# Mutating a minibinder against a flavodoxin family protein

The target is a flavodoxin family protein from Bacillota.

Target sequence: MKVAIRYYTKSKKGNTEKIAKHIENKINIEALDVTHPLEEVVDTLILVNAMYAANIDKEVKEFLKANKDNIKCVINVNSAASGASTYKTVKKTCDEYNIPISEKEFHTVASWIFLNKGRPNEEDFAKLDKFLEEVIK

Starting binder sequence: NAERERREILDHMFAIAIDIAALIGDPKLEKIARRLMKLNEKDDRAEMRKQARRLKALSSNPDLIRMGDKVLEILSEQ

Co-folded model of the target and the binder:
Amino acid sequence: MKVAIRYYTKSKKGNTEKIAKHIENKINIEALDVTHPLEEVVDTLILVNAMYAANIDKEVKEFLKANKDNIKCVINVNSAASGASTYKTVKKTCDEYNIPISEKEFHTVASWIFLNKGRPNEEDFAKLDKFLEEVIK
Amino acid sequence: NAERERREILDHMFAIAIDIAALIGDPKLEKIARRLMKLNEKDDRAEMRKQARRLKALSSNPDLIRMGDKVLEILSEQ
């Protein structure tokens, strides 16, 4: 089984990158940002992203379009200060480009300045680990 | 610079406000939050204060109320 991890964030050392690096350490697969194309077909792309104004960033949409022929399945992972999931928006993009996407998705609350201080915390990452065990063999 | 930092903070705050309003499913709150983001792009501070007060008045969500307060605080520091 070939797995890739890709993430997008405008903010260096933000929660999206922290989540991606946590997954990297948990499943021992290098996490790269979306400026790195997929160099081969993967069975699973773990896509780590964040919500912005009830949407995902254009860079994530552009990455999916450019790499669509190398993706057999997307697993969506996101954080948001609102606690909202980006799954519906990612699925819409995947459907547009005929990229299969898993209905099993993970999302969590994330800190921002005066909101949700301390999140994601150890409990949030424990939930992420359980999710990864379920969806990655 | 302080002006660019202020605009970036407000821009991100309004993006989060849009996210919260959309999650609540309140199109009136979402419209106000989206208008605040556009007003910040134009640097229309007087109208931003007005819409921040509207956001507070129309919302029962504590995070949106707190964001409205923060907008008014940031704009008064100028």

All structures and binding effects described here were computed, and none was measured.

## 1. Asp19 to Ile

In silico, mutating the binder's Asp19 to Ile sent affinity far below that of the parent, the best design so far and at this point the starting sequence. Asp19, in the first helix, had rested against the target's Met51 and hydrogen-bonded to the backbone of Ala53 and Ala54, in the loop just beyond it. With Ile there, the binder could not be placed on the target with any confidence.

A carboxylate can accept hydrogen bonds from backbone NH groups, while a hydrocarbon side chain cannot. Losing those bonds probably removed an anchor for the whole helix, and Asp19 was retained.

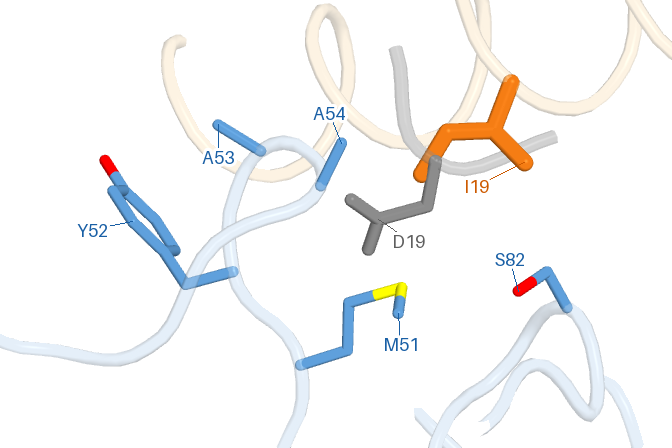
Asp19 to Ile beside the target's Met51, Tyr52, Ala53, Ala54 and Ser82, with the old side chain in gray, the new one in orange and target residues in blue. Dashes in these pictures mark polar contacts in a single prediction; the text follows the consensus of the predictions, so the two can differ.

## 2. Ile16 to Met

The Ile16 to Met variant was predicted to lose much of its affinity. Ile16, a turn away from Asp19, sat against the target's Ala81 and Trp112. Met kept both partners and also reached Leu115, but the binder's Leu23 came away from the target's Ala84, and its Met67 from Leu115.

The longer, more flexible side chain may have disturbed a fit that compact Ile supported, so that reaching a new partner did not pay. The mutation was dropped.

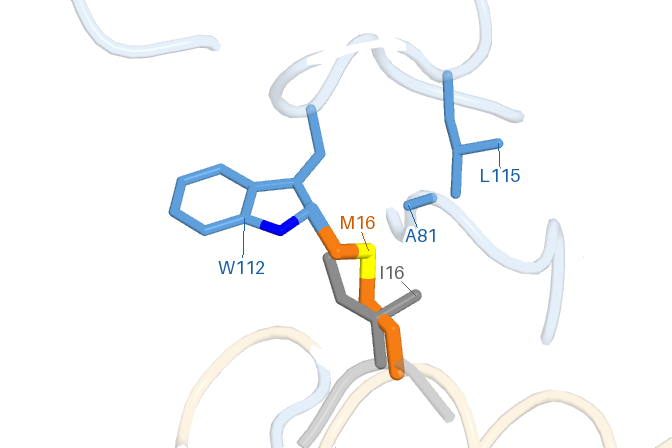
Ile16 to Met, with the target's Ala81, Trp112 and Leu115.

## 3. Arg66 to Phe

With Arg66 mutated to Phe, predicted binding stayed about where it was. Arg66, in the binder's fourth helix, had lain against the target's Phe114 and donated a hydrogen bond to its backbone. Phe gave up that bond and touched both Phe114 and Leu115, while the neighboring binder residue Met67 lost its hold on the same pair.

This looked like an even trade, in which the ring took over a greasy surface that was already covered. The parent kept Arg66.

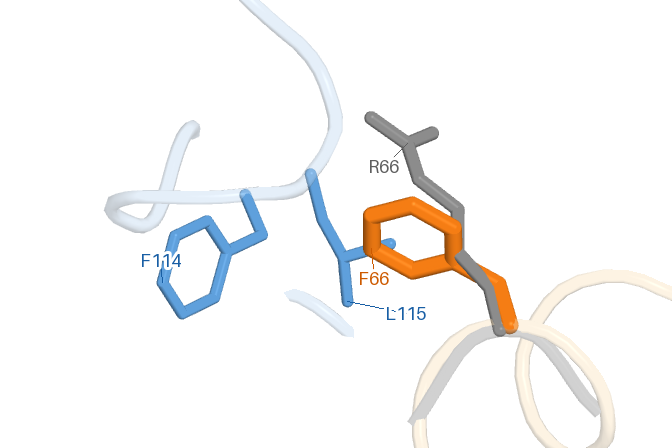
Arg66 to Phe, with the target's Phe114 and Leu115.

## 4. Met13 to Val

With Val in place of Met13, the modelled binder engaged the target less well than the parent did. Either side chain at this first-helix position touched the target's Trp112, and the variant even added a contact between the binder's His12 and the target's Tyr52.

The contacts therefore did not explain the loss. One possibility is that Val, which branches right next to the backbone, sat awkwardly at this point in the helix. It was not carried forward.

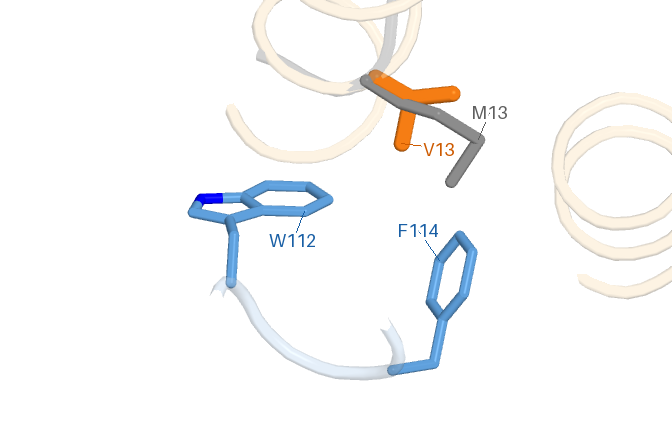
Met13 to Val, with the target's Trp112 and Phe114.

## 5. Arg66 to Ala and Lys70 to Arg

Once Arg66 became Ala and Lys70 became Arg, the binder was expected to hold the target more loosely. Both fourth-helix positions still touched the target's Phe114, but Ala could not make the backbone hydrogen bond that Arg66 had supplied.

Phe had lost that bond without penalty in design 3, perhaps because its ring offered surface in return, which a methyl group could hardly do. Arg70 may equally have contributed, since neither mutation was tested alone. Both were discarded.

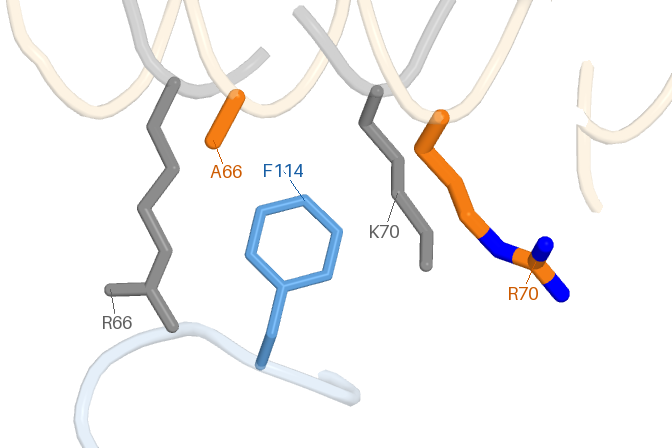
Arg66 to Ala and Lys70 to Arg, with the target's Phe114.

## 6. Ala22 to Val

Our model estimated that Ala22 to Val boosted binding. Ala22, further along the first helix, had only grazed the target's Ala54, whereas Val settled against it. Meanwhile Arg34, in the binder's second helix, lost its hydrogen bond to the backbone of the target's Ala53.

The extra methyl groups apparently closed a small gap beside a nonpolar residue, and that seems to have been worth more than the lost bond. This design became the parent.

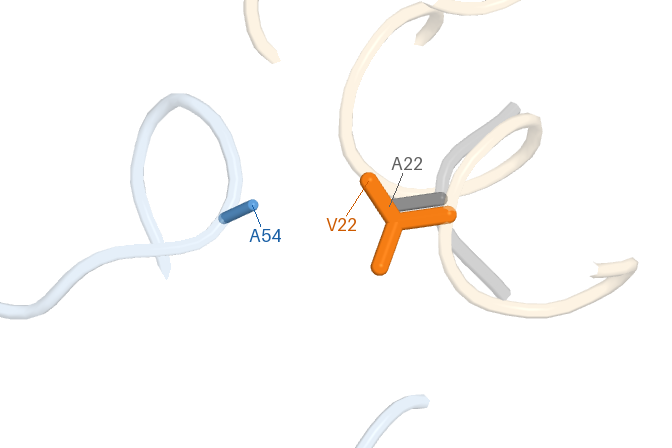
Ala22 to Val, with the target's Ala54.

## 7. Ile18 to Arg

Computed affinity for the Ile18 to Arg variant declined steeply relative to the new parent. Ile18 had covered the target's Ala53, but Arg found no lasting partner. Other first-helix contacts went too: Asp11 lost its hydrogen bond to the target's Tyr52, Ala15 left that same ring, and Asp19 lost its bond to the Ala53 backbone.

A long, charged side chain is a poor match for an alanine methyl group. The spread of the losses suggested that Ile18 helped to seat its neighbors as well, and it stayed.

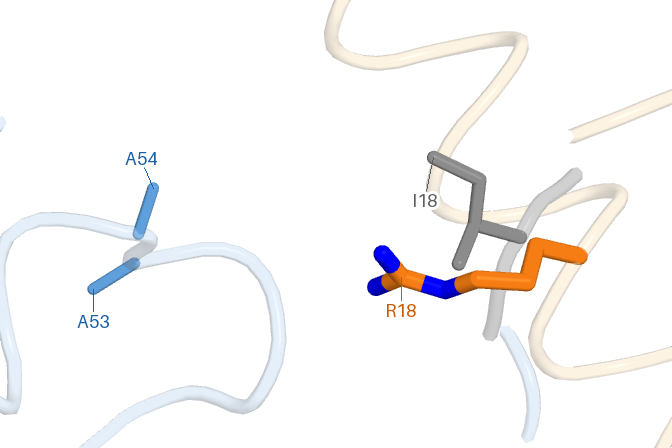
Ile18 to Arg, with the target's Ala53 and Ala54.

## 8. Asp11 to Glu and Ala15 to Ser

The variant combining Asp11 to Glu with Ala15 to Ser was predicted to keep roughly the parent's affinity. Glu11 hydrogen-bonded to the target's Tyr52 as Asp had, and Ser15, a helical turn away, nestled against Tyr52 and Ala53 as Ala had.

Both mutations were conservative, one preserving a carboxylate and the other a small side chain, which probably explains why so little changed. The pair was not adopted.

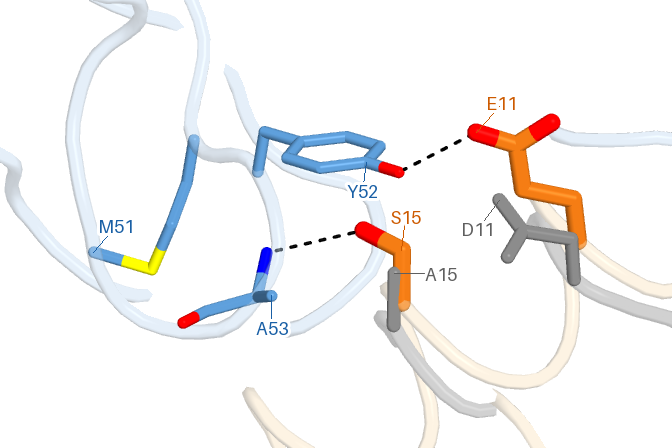
Asp11 to Glu and Ala15 to Ser, with the target's Met51, Tyr52 and Ala53.

## 9. His12 to Val

For the His12 to Val variant, binding probably deteriorated, according to the prediction. In the parent, this first-helix histidine touched the target's Tyr52 and Trp112 and hydrogen-bonded to the latter. Val kept only a nonpolar contact with Trp112.

The flat, polar imidazole ring seemed well suited to bridging these aromatic residues, a job for which Val had neither the reach nor the polar atoms. His12 was kept.

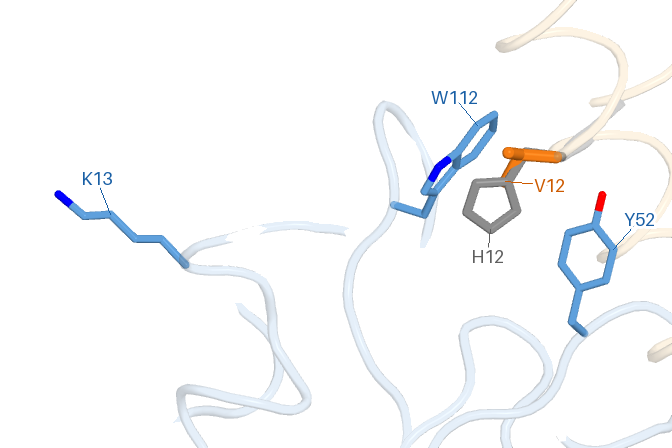
His12 to Val, with the target's Lys13, Tyr52 and Trp112.

## 10. His12 to Ile and Met67 to Phe

With His12 mutated to Ile and Met67 to Phe, the target was engaged less well in the model. Like Val before it, Ile12 touched the target's Trp112 but lost both the hydrogen bond and the contact with Tyr52. In the fourth helix, Phe67 met the target's Phe114 and Leu115 just as Met had, although the binder's Met13 slipped off Phe114.

The resemblance to design 9 made position 12 a plausible culprit, but the effect of Phe67 could not be separated out. Neither mutation was kept.

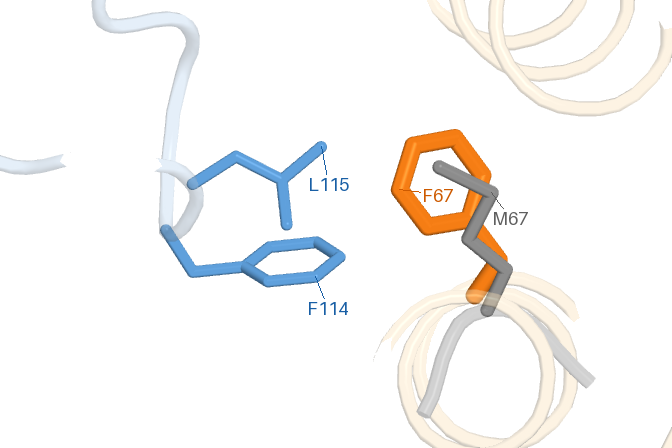
Met67 to Phe, with the target's Phe114 and Leu115.

## 11. Asp11 to Val

After Asp11 was mutated to Val, the binder was predicted to grip the target more weakly. The hydrogen bond to the target's Tyr52 disappeared, and Val hardly brushed the residue.

Glu had preserved this bond in design 8, where predicted binding held steady. Together, the two designs suggested that position 11 benefits from a polar partner for the tyrosine. The parent was unchanged.

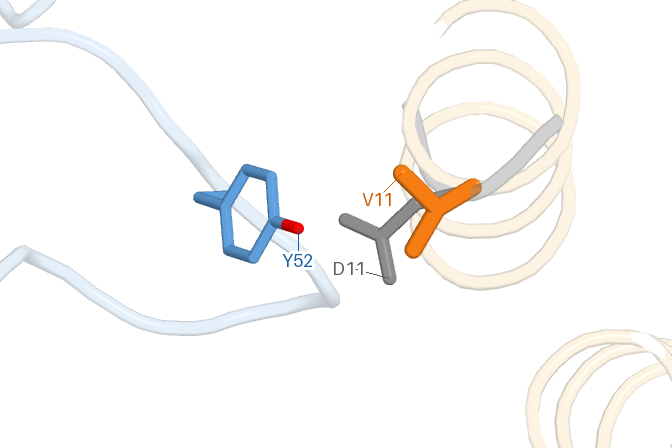
Asp11 to Val, with the target's Tyr52.

## 12. Ala15 to Ser and Lys70 to Phe

Our model estimated that Ala15 to Ser together with Lys70 to Phe strengthened binding. Ser15 kept the contacts Ala had made with the target's Tyr52 and Ala53, and Phe70 replaced Lys against Phe114. Elsewhere, the binder's Leu23 let go of the target's Ala84, and Met67 of Leu115.

An aromatic ring is a more natural companion for Phe114 than a flexible, charged chain, and Ser15 had brought no evident gain alongside Glu11 in design 8. That hinted at Phe70, though no design isolated it. Both mutations passed into the new parent.

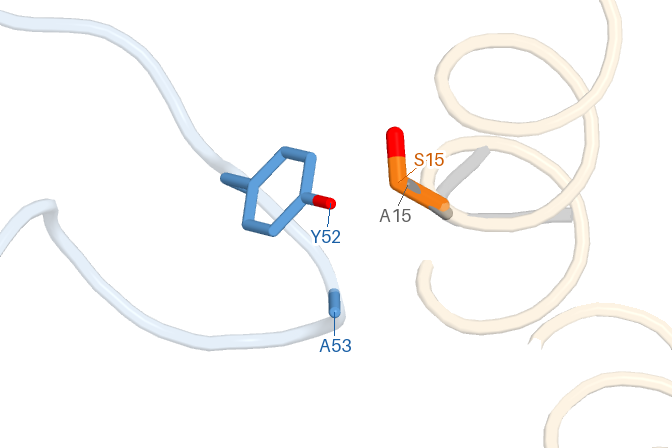
Ala15 to Ser, with the target's Tyr52 and Ala53.

## 13. Met13 to Tyr and Arg66 to Val

In silico, pairing Met13 to Tyr with Arg66 to Val left affinity far below the parent's. Met13 had touched the target's Trp112 and Phe114, while Tyr touched only Trp112. Val66 made no stable contact, forfeiting both the packing against Phe114 and the bond to its backbone, and the binder's Met67 shifted from Phe114 to Leu115.

Along the first helix, Asp11 gained packing against the target's Tyr52, and Ser15 traded its packing against Ala53 for a hydrogen bond to that residue's backbone. The broad retreat from Phe114 probably outweighed these adjustments, but the blame could not be divided between the mutations. Both were dropped.

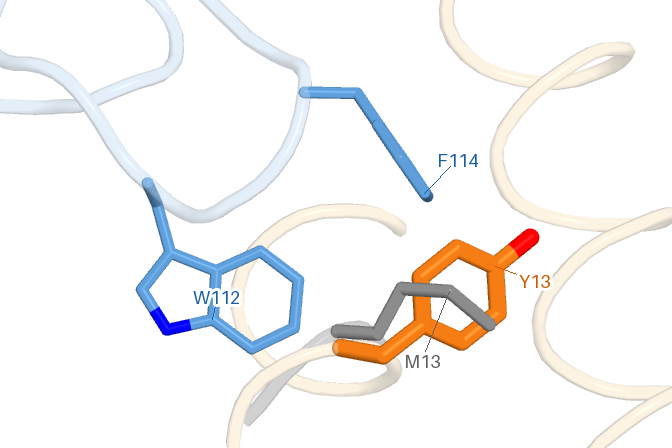
Met13 to Tyr, with the target's Trp112 and Phe114.

## 14. Met13 to Ala

The Met13 to Ala variant was predicted to gain affinity. Ala still touched the target's Trp112 but no longer reached Phe114, and the binder's Ile9 also left Trp112. In return, Asp11 and the second-helix residue Met37 came to rest against the target's Tyr52, and Ser15 swapped its packing against Ala53 for a backbone hydrogen bond.

Trimming the side chain may have let the binder settle more comfortably around Tyr52. Simply being smaller than Met was not enough, since Val had fared worse in an earlier parent. Ala is both tiny and strongly helix-favoring, a combination that neither Val nor Tyr offers. This design became the parent.

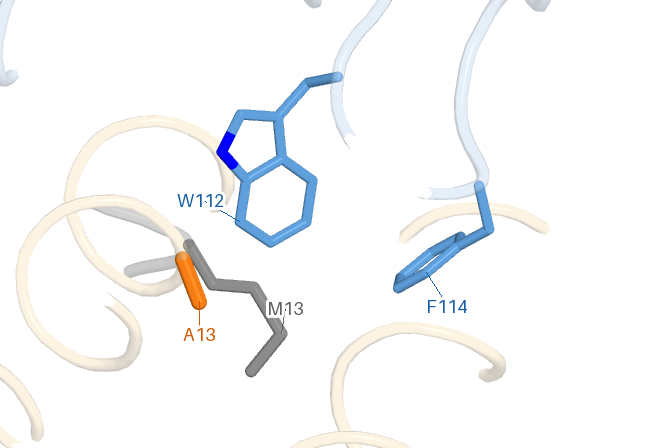
Met13 to Ala, with the target's Trp112 and Phe114.

## 15. Asp19 to Lys and Arg66 to Met

For the variant carrying Asp19 to Lys and Arg66 to Met, predicted binding deteriorated drastically. In the parent, Asp19 touched the target's Met51 and bonded to the backbone of Ala53 and Ala54, while Arg66 simply leaned on Phe114. The variant yielded no reliable bound structure, so its contacts could not be read.

Lys reverses the charge and cannot accept hydrogen bonds from backbone NH groups. Since replacing Asp19 alone had caused a similar collapse in design 1, it was the likelier cause, although Met66 may have added to it. Neither mutation was adopted.

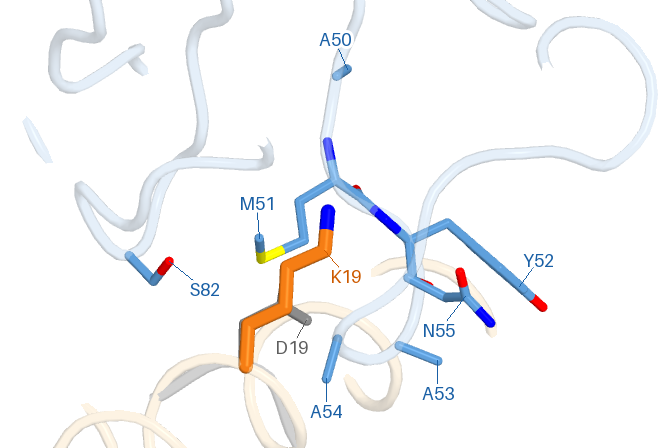
Asp19 to Lys, with the variant laid onto the parent's pose beside the target's Ala50 to Asn55 and Ser82.

## 16. Ile74 to Val

With Val in place of Ile74, the modelled binder engaged the target about as well as the parent did. Neither side chain at this fourth-helix position made a persistent contact with the target. Removing a methyl group away from the interface apparently mattered little, and Ile74 stayed.

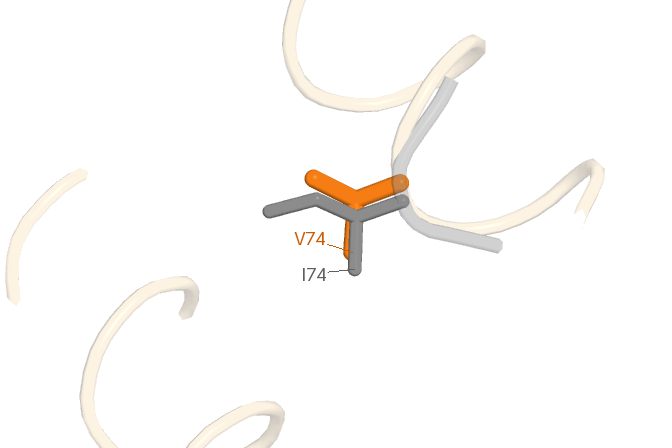
Ile74 to Val, with no target residue near enough to be drawn.

## 17. Lys56 to Val

Once Lys56 was mutated to Val, the binder was expected to bind much as before. This third-helix position had no regular contact with the target in either form, which probably explains why losing a charge made so little difference. The mutation was not carried forward.

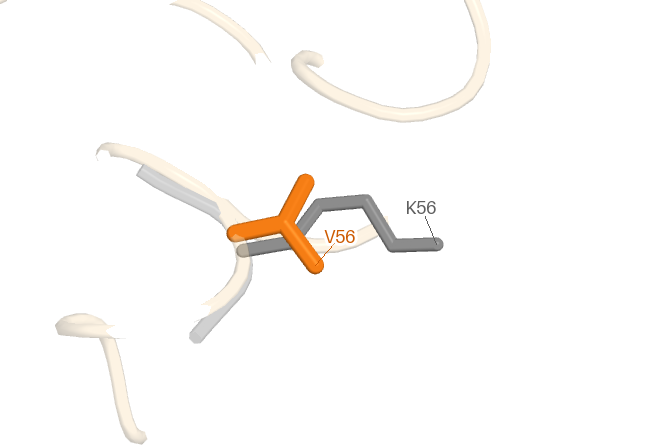
Lys56 to Val, which has no target residue close enough to show.

## The best design

Design 14 was the best overall, carrying Met13 to Ala, Ala15 to Ser, Ala22 to Val and Lys70 to Phe. It was predicted to bind far better than the starting sequence, and its interface was modelled with confidence.

Final binder sequence: NAERERREILDHAFSIAIDIAVLIGDPKLEKIARRLMKLNEKDDRAEMRKQARRLKALSSNPDLIRMGDFVLEILSEQ

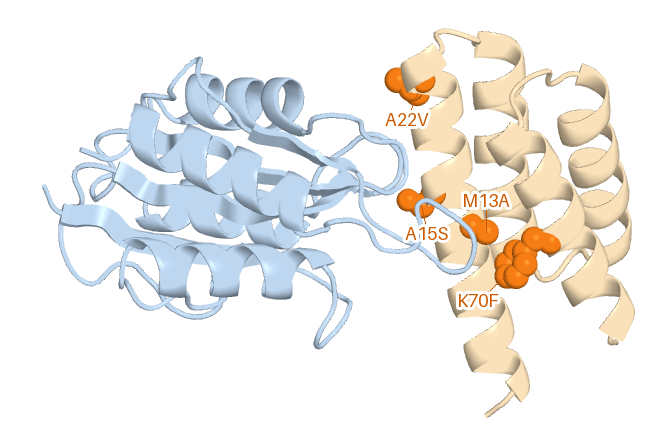
The whole final complex, with the target in pale blue, the binder in pale orange and the side chains that differ from the start as orange spheres.

## What this target wants from a binder

Along the target's Met51 to Ala54 stretch, the predictions favor precise polar contacts framed by snug nonpolar ones. Binder position 19 calls for Asp to meet the backbone of Ala53 and Ala54, flanked by Ile18 against Ala53 and Val22 against Ala54. Position 11 suits a carboxylate that can bond to Tyr52. Position 15 accommodates a small residue, with Ser able to bond to the Ala53 backbone, and Met37 adds nonpolar cover.

Around the target's Trp112 to Leu115 loop, the predictions favor well-fitted packing. Trp112 is best met by His12, Ala13 and Ile16, with Ile16 also touching the target's Ala81 and Ile20 resting on Ser82. From the fourth helix, Phe70 spans Trp112, Ile113 and Phe114 in the final model, although its benefit was only seen together with Ser15. Met67 covers Trp112 and Phe114, Asp63 lies against Leu115, and position 66 accepts a large side chain such as Arg or Phe against Phe114.

The predictions argue most strongly against replacing Asp19, putting Arg at position 18 or putting Met at 16. They also disfavor Val at 11, 12 or 13 and, less certainly because these came with other mutations, Ile at 12, Tyr at 13 and short side chains at 66. The changes tried away from the interface, at 56 and 74, offered no predicted gain.